The starting design was a 92-residue helical minibinder modelled against a MEDS domain-containing protein from Actinomycetes.

Target sequence: MTEHAPEHAHEHVYGHTHGHTDSTARNVPVQALRPGDHACLDVPDAQAHWQVLTAYTRTGLTRGEKVMVVLDPADVGDDDALARLDTGTGQAEAAWRSGQLEIVRNTAAYVPDGSFSVERQFRLYSEELERARTDGWTGLRVGADMAWAQRAGISDDRLLDYEAFMQPLFVDPRLTAMCWYSRQQYTDHLVAAMRTVHPLRVMTHLDALEVIRTDGSAPFRYALDLTGLFYMEAHAAWQLIGFARDLPDGDTLDVRCGPILEAVLRGLGSDDVSQLRLHTESEPEPEPEPEP

Starting binder sequence: RKQLQEKAAKNESIEPEDLEGLDPEIQVAIVLSYAMYGLLSDQQLIDNIRNVGVDIFDEYVYEFADAAPSEEDRQDLLNLWEKAKRLLEADS

Here is the predicted structure of the unmutated complex.
């Protein structure tokens, strides 16, 4: 018995991306995700999503959104998940009792009868958004562990097609989604490909250590542009300082950032690290000279 | 200072004592960052704001809001501050 691949889907995705200079998702902090955003998150292991997920969830609850957290069955149980999301403040527990926070498993959400249907999933999220509105929430914020696809035998191409096909749902500015992929479960190739079918990529504190080299010869000068980031978790800021402290002699890290990030970094001792240089938004950015 | 660095490294919540000796602008920025990432209980938020001084905190909140990279970031900060002010009134 053979089932035909959804061959007609390839043609639509292929024609979409020509001529654009940005072939990868823009990096954003989790706090910057707005209604209508569709973002990917890649993490080094199956537990590294929790810091980001906690912030993602609390931001949504604070904004009055319904938050739907879709976890893998192998992740922690519902009581432990709720405790992690609550962080001892009572917010997530109250939201769970009121129905503002919902925790479900990705098997029930994506493969409820053991099979996956793009149309069913599109309808599911459309219906969940309408339910959130009817219940009085300002929107729907979804955080989903995408580990189900590998176990369900979904090809990489079909999964990429799915993510691309879901993009029209985000024309409705009240739907927000963050889909995460573990690098222990997915190849670097697939993870990189996910950045081409999501407009946004969520930075983690671990991702703050992935700087783009701007100089091809030693000593190396690294540059990181964080001017789009209003807040930074103190833990991530400390890791950034640690990265700069551990640079080989002569190498430098230049960070462009706003006033809150600058203040946090200085409060954690960035001035004690000579290889770390902060550039505030109050100073004009040097414009690259036009090439002749 | 050392205590703040150790708590940041361990991703632990902060108390007013952890911010002792820092400039008020830096204290406000750190408290806001912790609050925005859900790492402070309501009481911890209140305690840190009072340690800085409510009027000082208010001044820096509006200065930071003026530097927000988007209107949505600006509103998120101002909404947090309105919540904090309600908590301060309820606790007094």
């Amino acid at each position: 018995m053979t089932e035909h691949a959804p061959e007609h889907a390839h043609e639509h995705v292929y024609g979409h991306t020509h001529g654009h200079t940005d072939s990868t998702a823009r990096n954003v902090p989790v706090q910057a995700l707005r209604p209508g955003d569709h973002a990917c998150l890649d993490v080094p292991d199956a537990q590294a999503h929790w810091q980001v997920l906690t912030a993602y969830t609390r931001t949504g609850l604070t904004r009055g959104e319904k938050v739907m957290v879709v976890l893998d069955p192998a992740d922690v149980g519902d009581d432990d998940a709720l405790a992690r999301l609550d962080t001892g403040t009572g917010q997530a527990e109250a939201a769970w009792r009121s129905g503002q926070l919902e925790i479900v498993r990705n098997t029930a959400a994506y493969v409820p009868d053991g099979s996956f249907s793009v149309e069913r999933q599109f309808r599911l999220y459309s219906e969940e958004l309408e339910r959130a509105r009817t219940d009085g929430w300002t929107g729907l914020r979804v955080g989903a562990d995408m580990a189900w696809a590998q176990r369900a035998g979904i090809s990489d191409d079909r999964l990429l097609d799915y993510e691309a096909f879901m993009q029209p749902l985000f024309v409705d500015p009240r739907l927000t989604a963050m889909c995460w992929y573990s690098r222990q479960q997915y190849t670097d190739h697939l993870v990189a490909a996910m950045r081409t079918v999501h407009p946004l990529r969520v930075m983690t504190h671990l991702d703050a250590l992935e700087v783009i080299r701007t100089d091809g010869s030693a000593p190396f000068r690294y540059a990181l542009d964080l001017t789009g980031l209003f807040y930074m978790e103190a833990h991530a800021a400390w890791q950034l300082i640690g990265f700069a402290r551990d640079l080989p002699d002569g190498d430098t890290l230049d960070v462009r950032c706003g006033p809150i990030l600058e203040a946090v970094l200085r409060g954690l001792g960035s001035d004690d690290v000579s290889q770390l240089r902060l550039h505030t938004e109050s100073e004009p950015e040097p414009e690259p000279e036009p090439e002749p | 200072r050392k205590q703040l660095q150790e708590k940041a490294a361990k991703n632990e919540s902060i108390e007013p004592e952890d911010l002792e000796g820092l400039d008020p602008e830096i204290q406000v920025a750190i408290v806001l960052s912790y609050a925005m990432y859900g790492l402070l209980s309501d009481q911890q938020l209140i305690d840190n704001i009072r340690n800085v001084g409510v009027d000082i905190f208010d001044e820096y909140v509006y200065e930071f809001a003026d530097a927000a990279p988007s209107e949505e970031d600006r509103q998120d900060l101002l909404n947090l501050w309105e919540k904090a002010k309600r908590l301060l009134e309820a606790d007094s």

The binder's first helix lay against target Ala234, His235, Trp238 and Leu268. Its second crossed target Ile260, Ala263 and Val264 and reached the loop from Tyr231 to Glu233. Later segments surrounded target Phe230, while binder Glu72 and Asp73 formed salt bridges with target Arg34, and binder Asp76 with target Arg63. All structures and binding outcomes here are computer predictions, not measurements.

## Mutant 1

Replacing alanine 9 to glycine, serine 33 to lysine, tyrosine 34 to valine and aspartate 76 to glutamate sent computed binding sharply down. The complex could not be modelled reliably. Ser33 had sat close to target Tyr231, Met232, Ile260 and Val264, an unpromising setting for a long, charged chain, and glycine can weaken a helix. Either may have contributed, but the replacements were not separated.

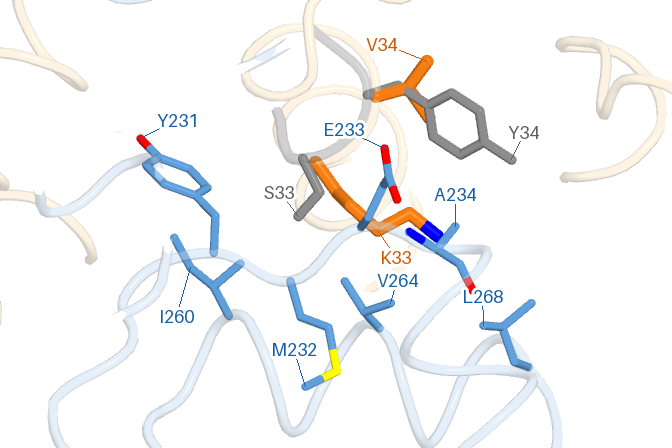
Serine 33 to lysine and tyrosine 34 to valine, overlaid on the earlier pose near target Tyr231, Ala234 and Val264, with old side chains gray, new ones orange and target residues blue. Here and below, any dashes link polar atoms that lie close in one sampled model; the discussion ignores those that don't recur across predictions.

## Mutant 2

Leucine 32 to methionine was predicted to be tolerated, with no real gain. Both side chains only grazed target Tyr231, so one peripheral hydrophobic group apparently served as well as another. The starting design remained the running best.

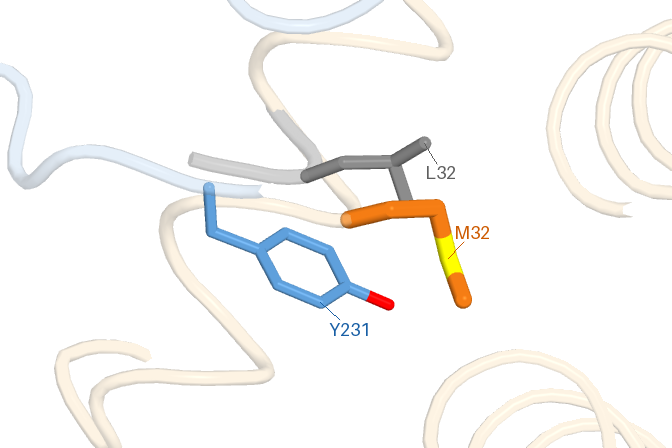
Leucine 32 to methionine beside target Tyr231.

## Mutant 3

Alanine 65 to glutamate left computed binding about level and was not kept. The alanine had brushed target Phe230, whereas the glutamate found no lasting partner. Elsewhere, binder Asp76 took over Glu72's salt bridge to target Arg34, suggesting some interchangeability among these acids.

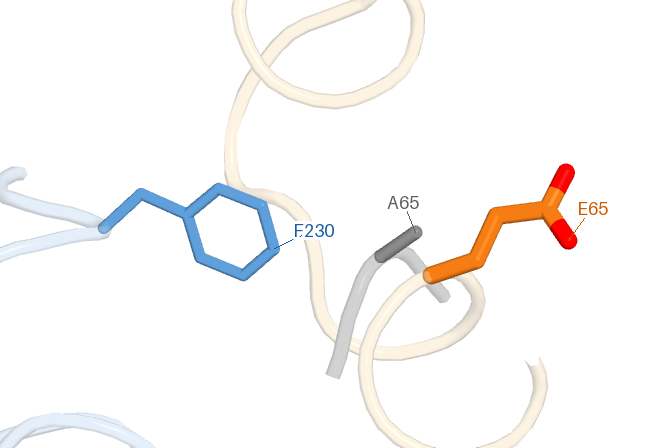
Alanine 65 to glutamate near target Phe230.

## Mutant 4

Together, alanine 8 to tyrosine, leucine 32 to phenylalanine, glutamate 72 to tyrosine and aspartate 73 to tyrosine were expected to hurt. Tyr8 extended its reach to target Ala237 and Val264, while Phe32 made no persistent contact. The tyrosines at 72 and 73 still touched the target but could not form salt bridges with its Arg34. Losing that charge pairing may have outweighed the added packing.

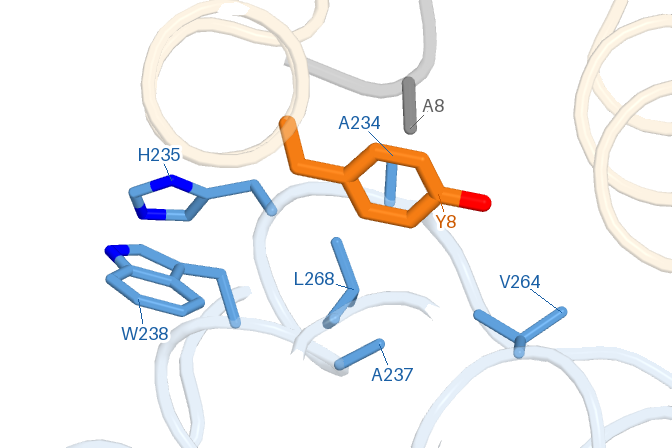
Alanine 8 to tyrosine among target Ala234, His235, Ala237, Val264 and Leu268.

## Mutant 5

Glutamine 5 to asparagine, asparagine 11 to valine, alanine 29 to valine and tyrosine 37 to isoleucine were predicted to be severely damaging. No dependable binding arrangement emerged. All the original residues had met the target, and the new valines and isoleucine branch close to the backbone, which can be awkward in close quarters. No single cause could be identified.

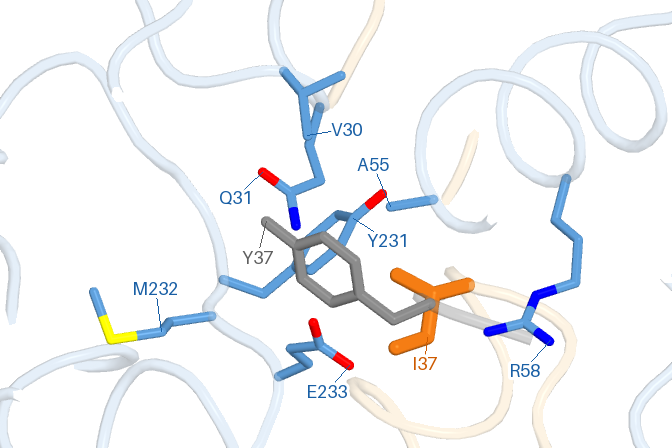
Tyrosine 37 to isoleucine near target Gln31, Tyr231, Met232 and Glu233.

## Mutant 6

Tyrosine 37 to glutamine was predicted to be advantageous, and this mutant became the running best. The ring had rested against target Gln31, Tyr231, Met232 and Glu233. Glutamine stayed against Tyr231 and Glu233 and hydrogen-bonded to the backbone of Met232, while its own backbone bonded to target Arg58. Binder Met36 also gained contact with target Phe230. A flexible amide probably suited the loop's available backbone groups better than a bulky ring.

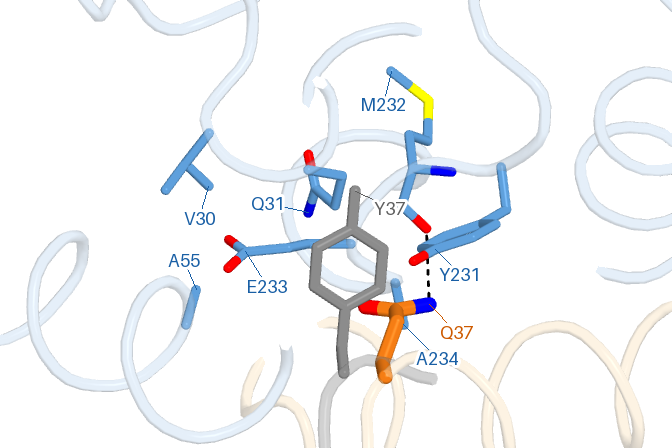
Tyrosine 37 to glutamine beside target Tyr231, Met232 and Glu233.

## Mutant 7

Methionine 36 to leucine made little difference to computed binding, so methionine stayed. Both residues lay against target Phe230 and Tyr231, suggesting that either hydrophobic shape could cover these rings.

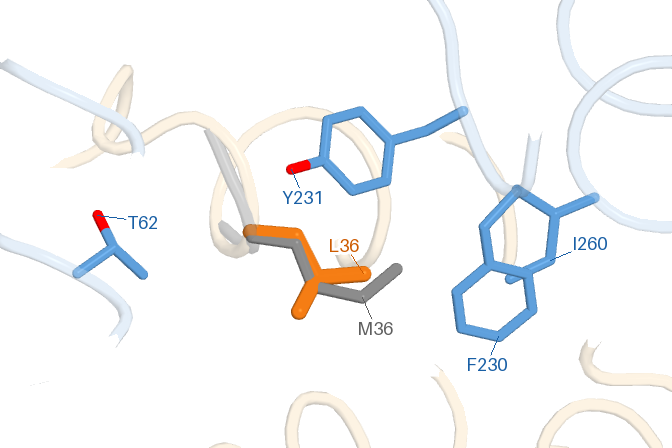
Methionine 36 to leucine against target Phe230 and Tyr231.

## Mutant 8

Computed binding went down with arginine 1 to methionine, glutamine 5 to arginine, glycine 38 to glutamate and phenylalanine 64 to tyrosine. Arg5 took over Arg1's salt bridge to target Asp272, and Tyr64 preserved contact with target Pro259 and Ile260. However, position 38 lost its backbone hydrogen bond to target Thr62, and binder Asp73 and Asp76 lost their bridges to target Arg34 and Arg63. Removing a flexible loop glycine may have shifted the fit, though this was not tested alone.

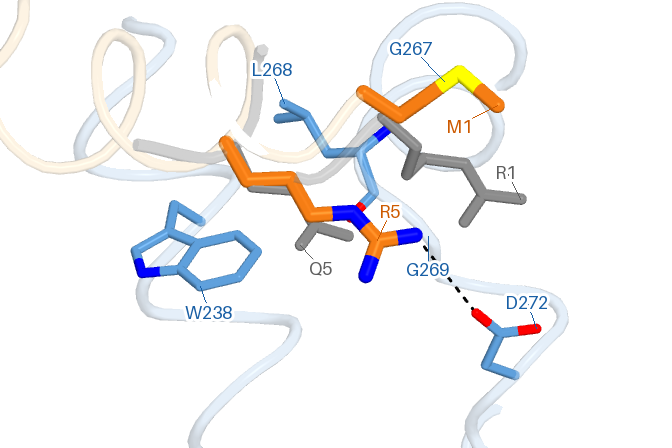
Glutamine 5 to arginine and arginine 1 to methionine near target Trp238, Leu268 and Asp272.

## Mutant 9

Alanine 29 to tyrosine, methionine 36 to isoleucine, serine 41 to threonine and glutamate 72 to aspartate were expected to hurt badly. Tyr29 touched target Ala263 as well as Ile260, Ile36 lost target Phe230, and the other replacements kept their partners. These modest differences did not explain so large a fall, although a ring at 29 might have crowded the facing helix.

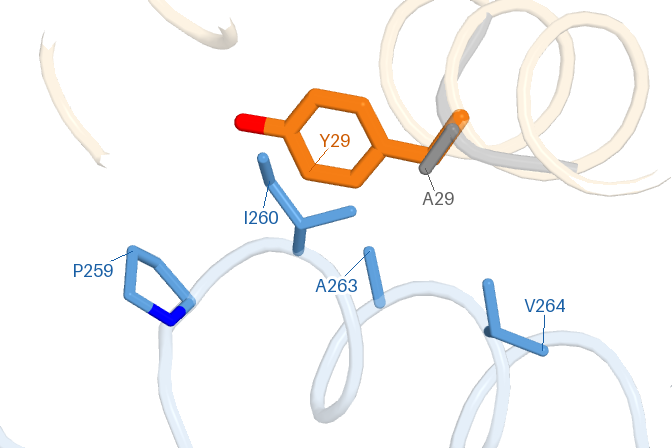
Alanine 29 to tyrosine facing target Ile260 and Ala263.

## Mutant 10

On its own, glutamine 5 to tyrosine lowered computed binding. The ring lay against target Trp238 and Leu268, but the glutamine's hydrogen bond to the Leu268 backbone disappeared. Aromatic packing apparently did not compensate for a well-placed polar group.

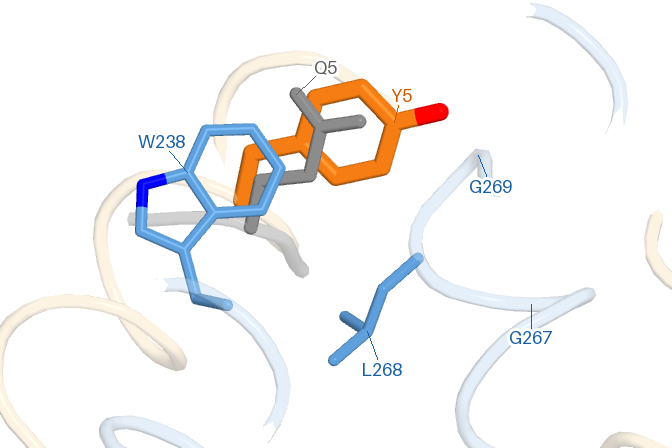
Glutamine 5 to tyrosine beside target Trp238 and Leu268.

## Mutant 11

The combination of serine 33 to valine, methionine 36 to leucine, glutamine 37 to tyrosine and leucine 77 to isoleucine was predicted to be damaging. Val33 settled against target Val264, and Ile77 retained target Phe230, which Leu36 lost. Tyr37 recovered its earlier packing but gave up the hydrogen bond to the target's Met232 backbone. Given mutant 6, this reversal probably contributed.

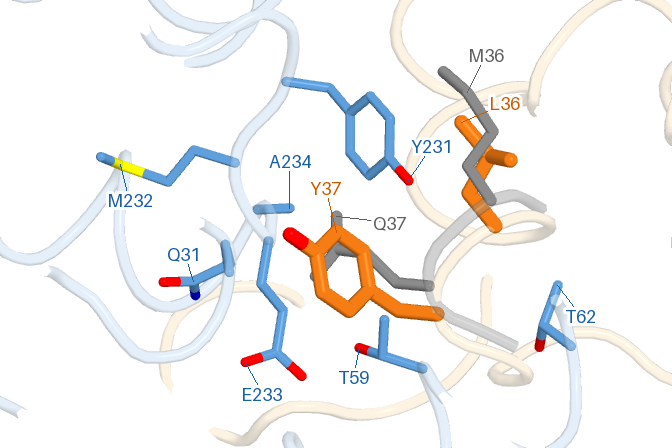
Glutamine 37 to tyrosine and methionine 36 to leucine near target Thr62, Tyr231 and Met232.

## Mutant 12

Arginine 1 to methionine, alanine 8 to valine, glutamate 25 to histidine and glutamate 72 to methionine reduced computed binding. Met1 could not preserve the salt bridge to target Asp272. Val8 reached target Trp238 but lost the backbone hydrogen bond with target His235. His25 remained peripheral, and Met72 added contacts with target Pro35 and Arg63. Once more, extra packing may not have repaid lost polar interactions.

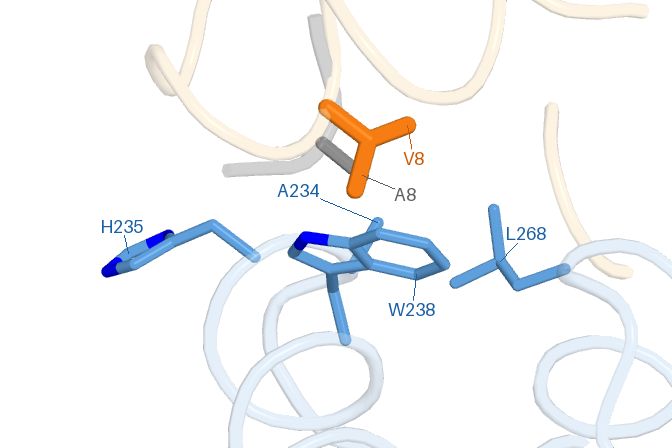
Alanine 8 to valine among target Ala234, His235, Trp238 and Leu268.

## Mutant 13

Glutamine 3 to arginine, glutamate 12 to glutamine, tyrosine 34 to tryptophan and arginine 74 to lysine were expected to help, and all were carried into the new running best. Only position 34 consistently touched the target, resting on Ala234 before and after. Binder Gln37 gained a hydrogen bond to that alanine's backbone. The broader tryptophan ring may have improved the local fit, but the benefit could only be assigned to the whole set.

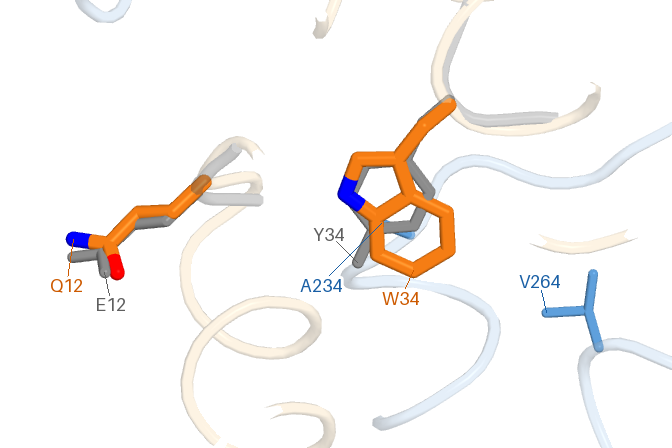
Tyrosine 34 to tryptophan and glutamate 12 to glutamine, shown with target Ala234 and Val264.

## Mutant 14

With glutamine 37 to serine, computed binding fell. Serine kept the backbone hydrogen bond to target Arg58 but lost the packing against target Tyr231 and Glu233 and the bonds to the Met232 and Ala234 backbones. Binder Ser33 picked up Met232, evidently without making up the difference. Polarity alone seemed insufficient without glutamine's reach.

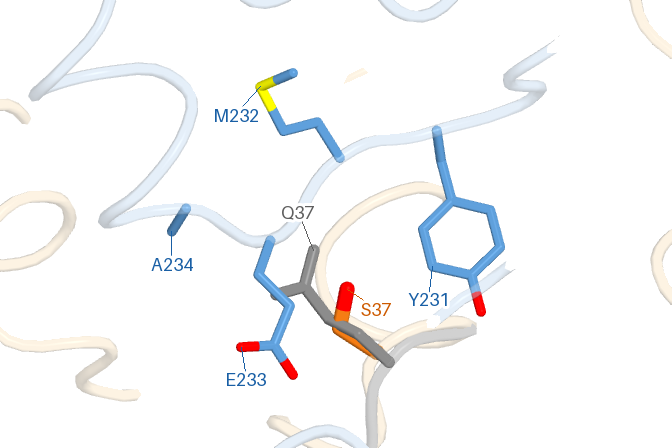
Glutamine 37 to serine beside target Tyr231, Met232, Glu233 and Ala234.

## What the predictions favor

Mutant 13 was the overall best, with a confidently modelled interface and far better predicted binding than the start. It carried Gln37 from mutant 6, together with Arg3, Gln12, Trp34 and Lys74.

Final binder sequence: RKRLQEKAAKNQSIEPEDLEGLDPEIQVAIVLSWAMQGLLSDQQLIDNIRNVGVDIFDEYVYEFADAAPSEEDKQDLLNLWEKAKRLLEADS

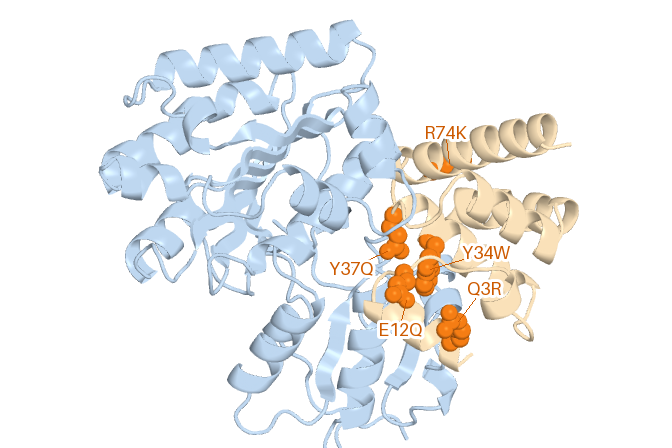
The final complex, with the target pale blue, the binder pale orange and side chains differing from the start as orange spheres.

The predictions favored a hydrophobic face with precisely placed polar groups. The clearest preferences were for binder glutamines at 37, reaching the backbone of target Met232 and Ala234, and at 5, reaching that of target Leu268. Tyrosine did worse at both, as did serine at 37. Methionine or leucine at binder position 36 covered target Phe230 and Tyr231. The best design also set Trp34 against target Ala234, and Ile26, Ile30 and Phe64 along the target surface from Pro259 to Val264, while its Asp73 and Asp76 paired with target Arg34 and Arg63.

More tentatively, because the evidence came from combined replacements, the predictions favored keeping small residues at binder positions 8, 29 and 33 and glycine at 38. They argued against trading hydrogen bonds or salt bridges for bulk.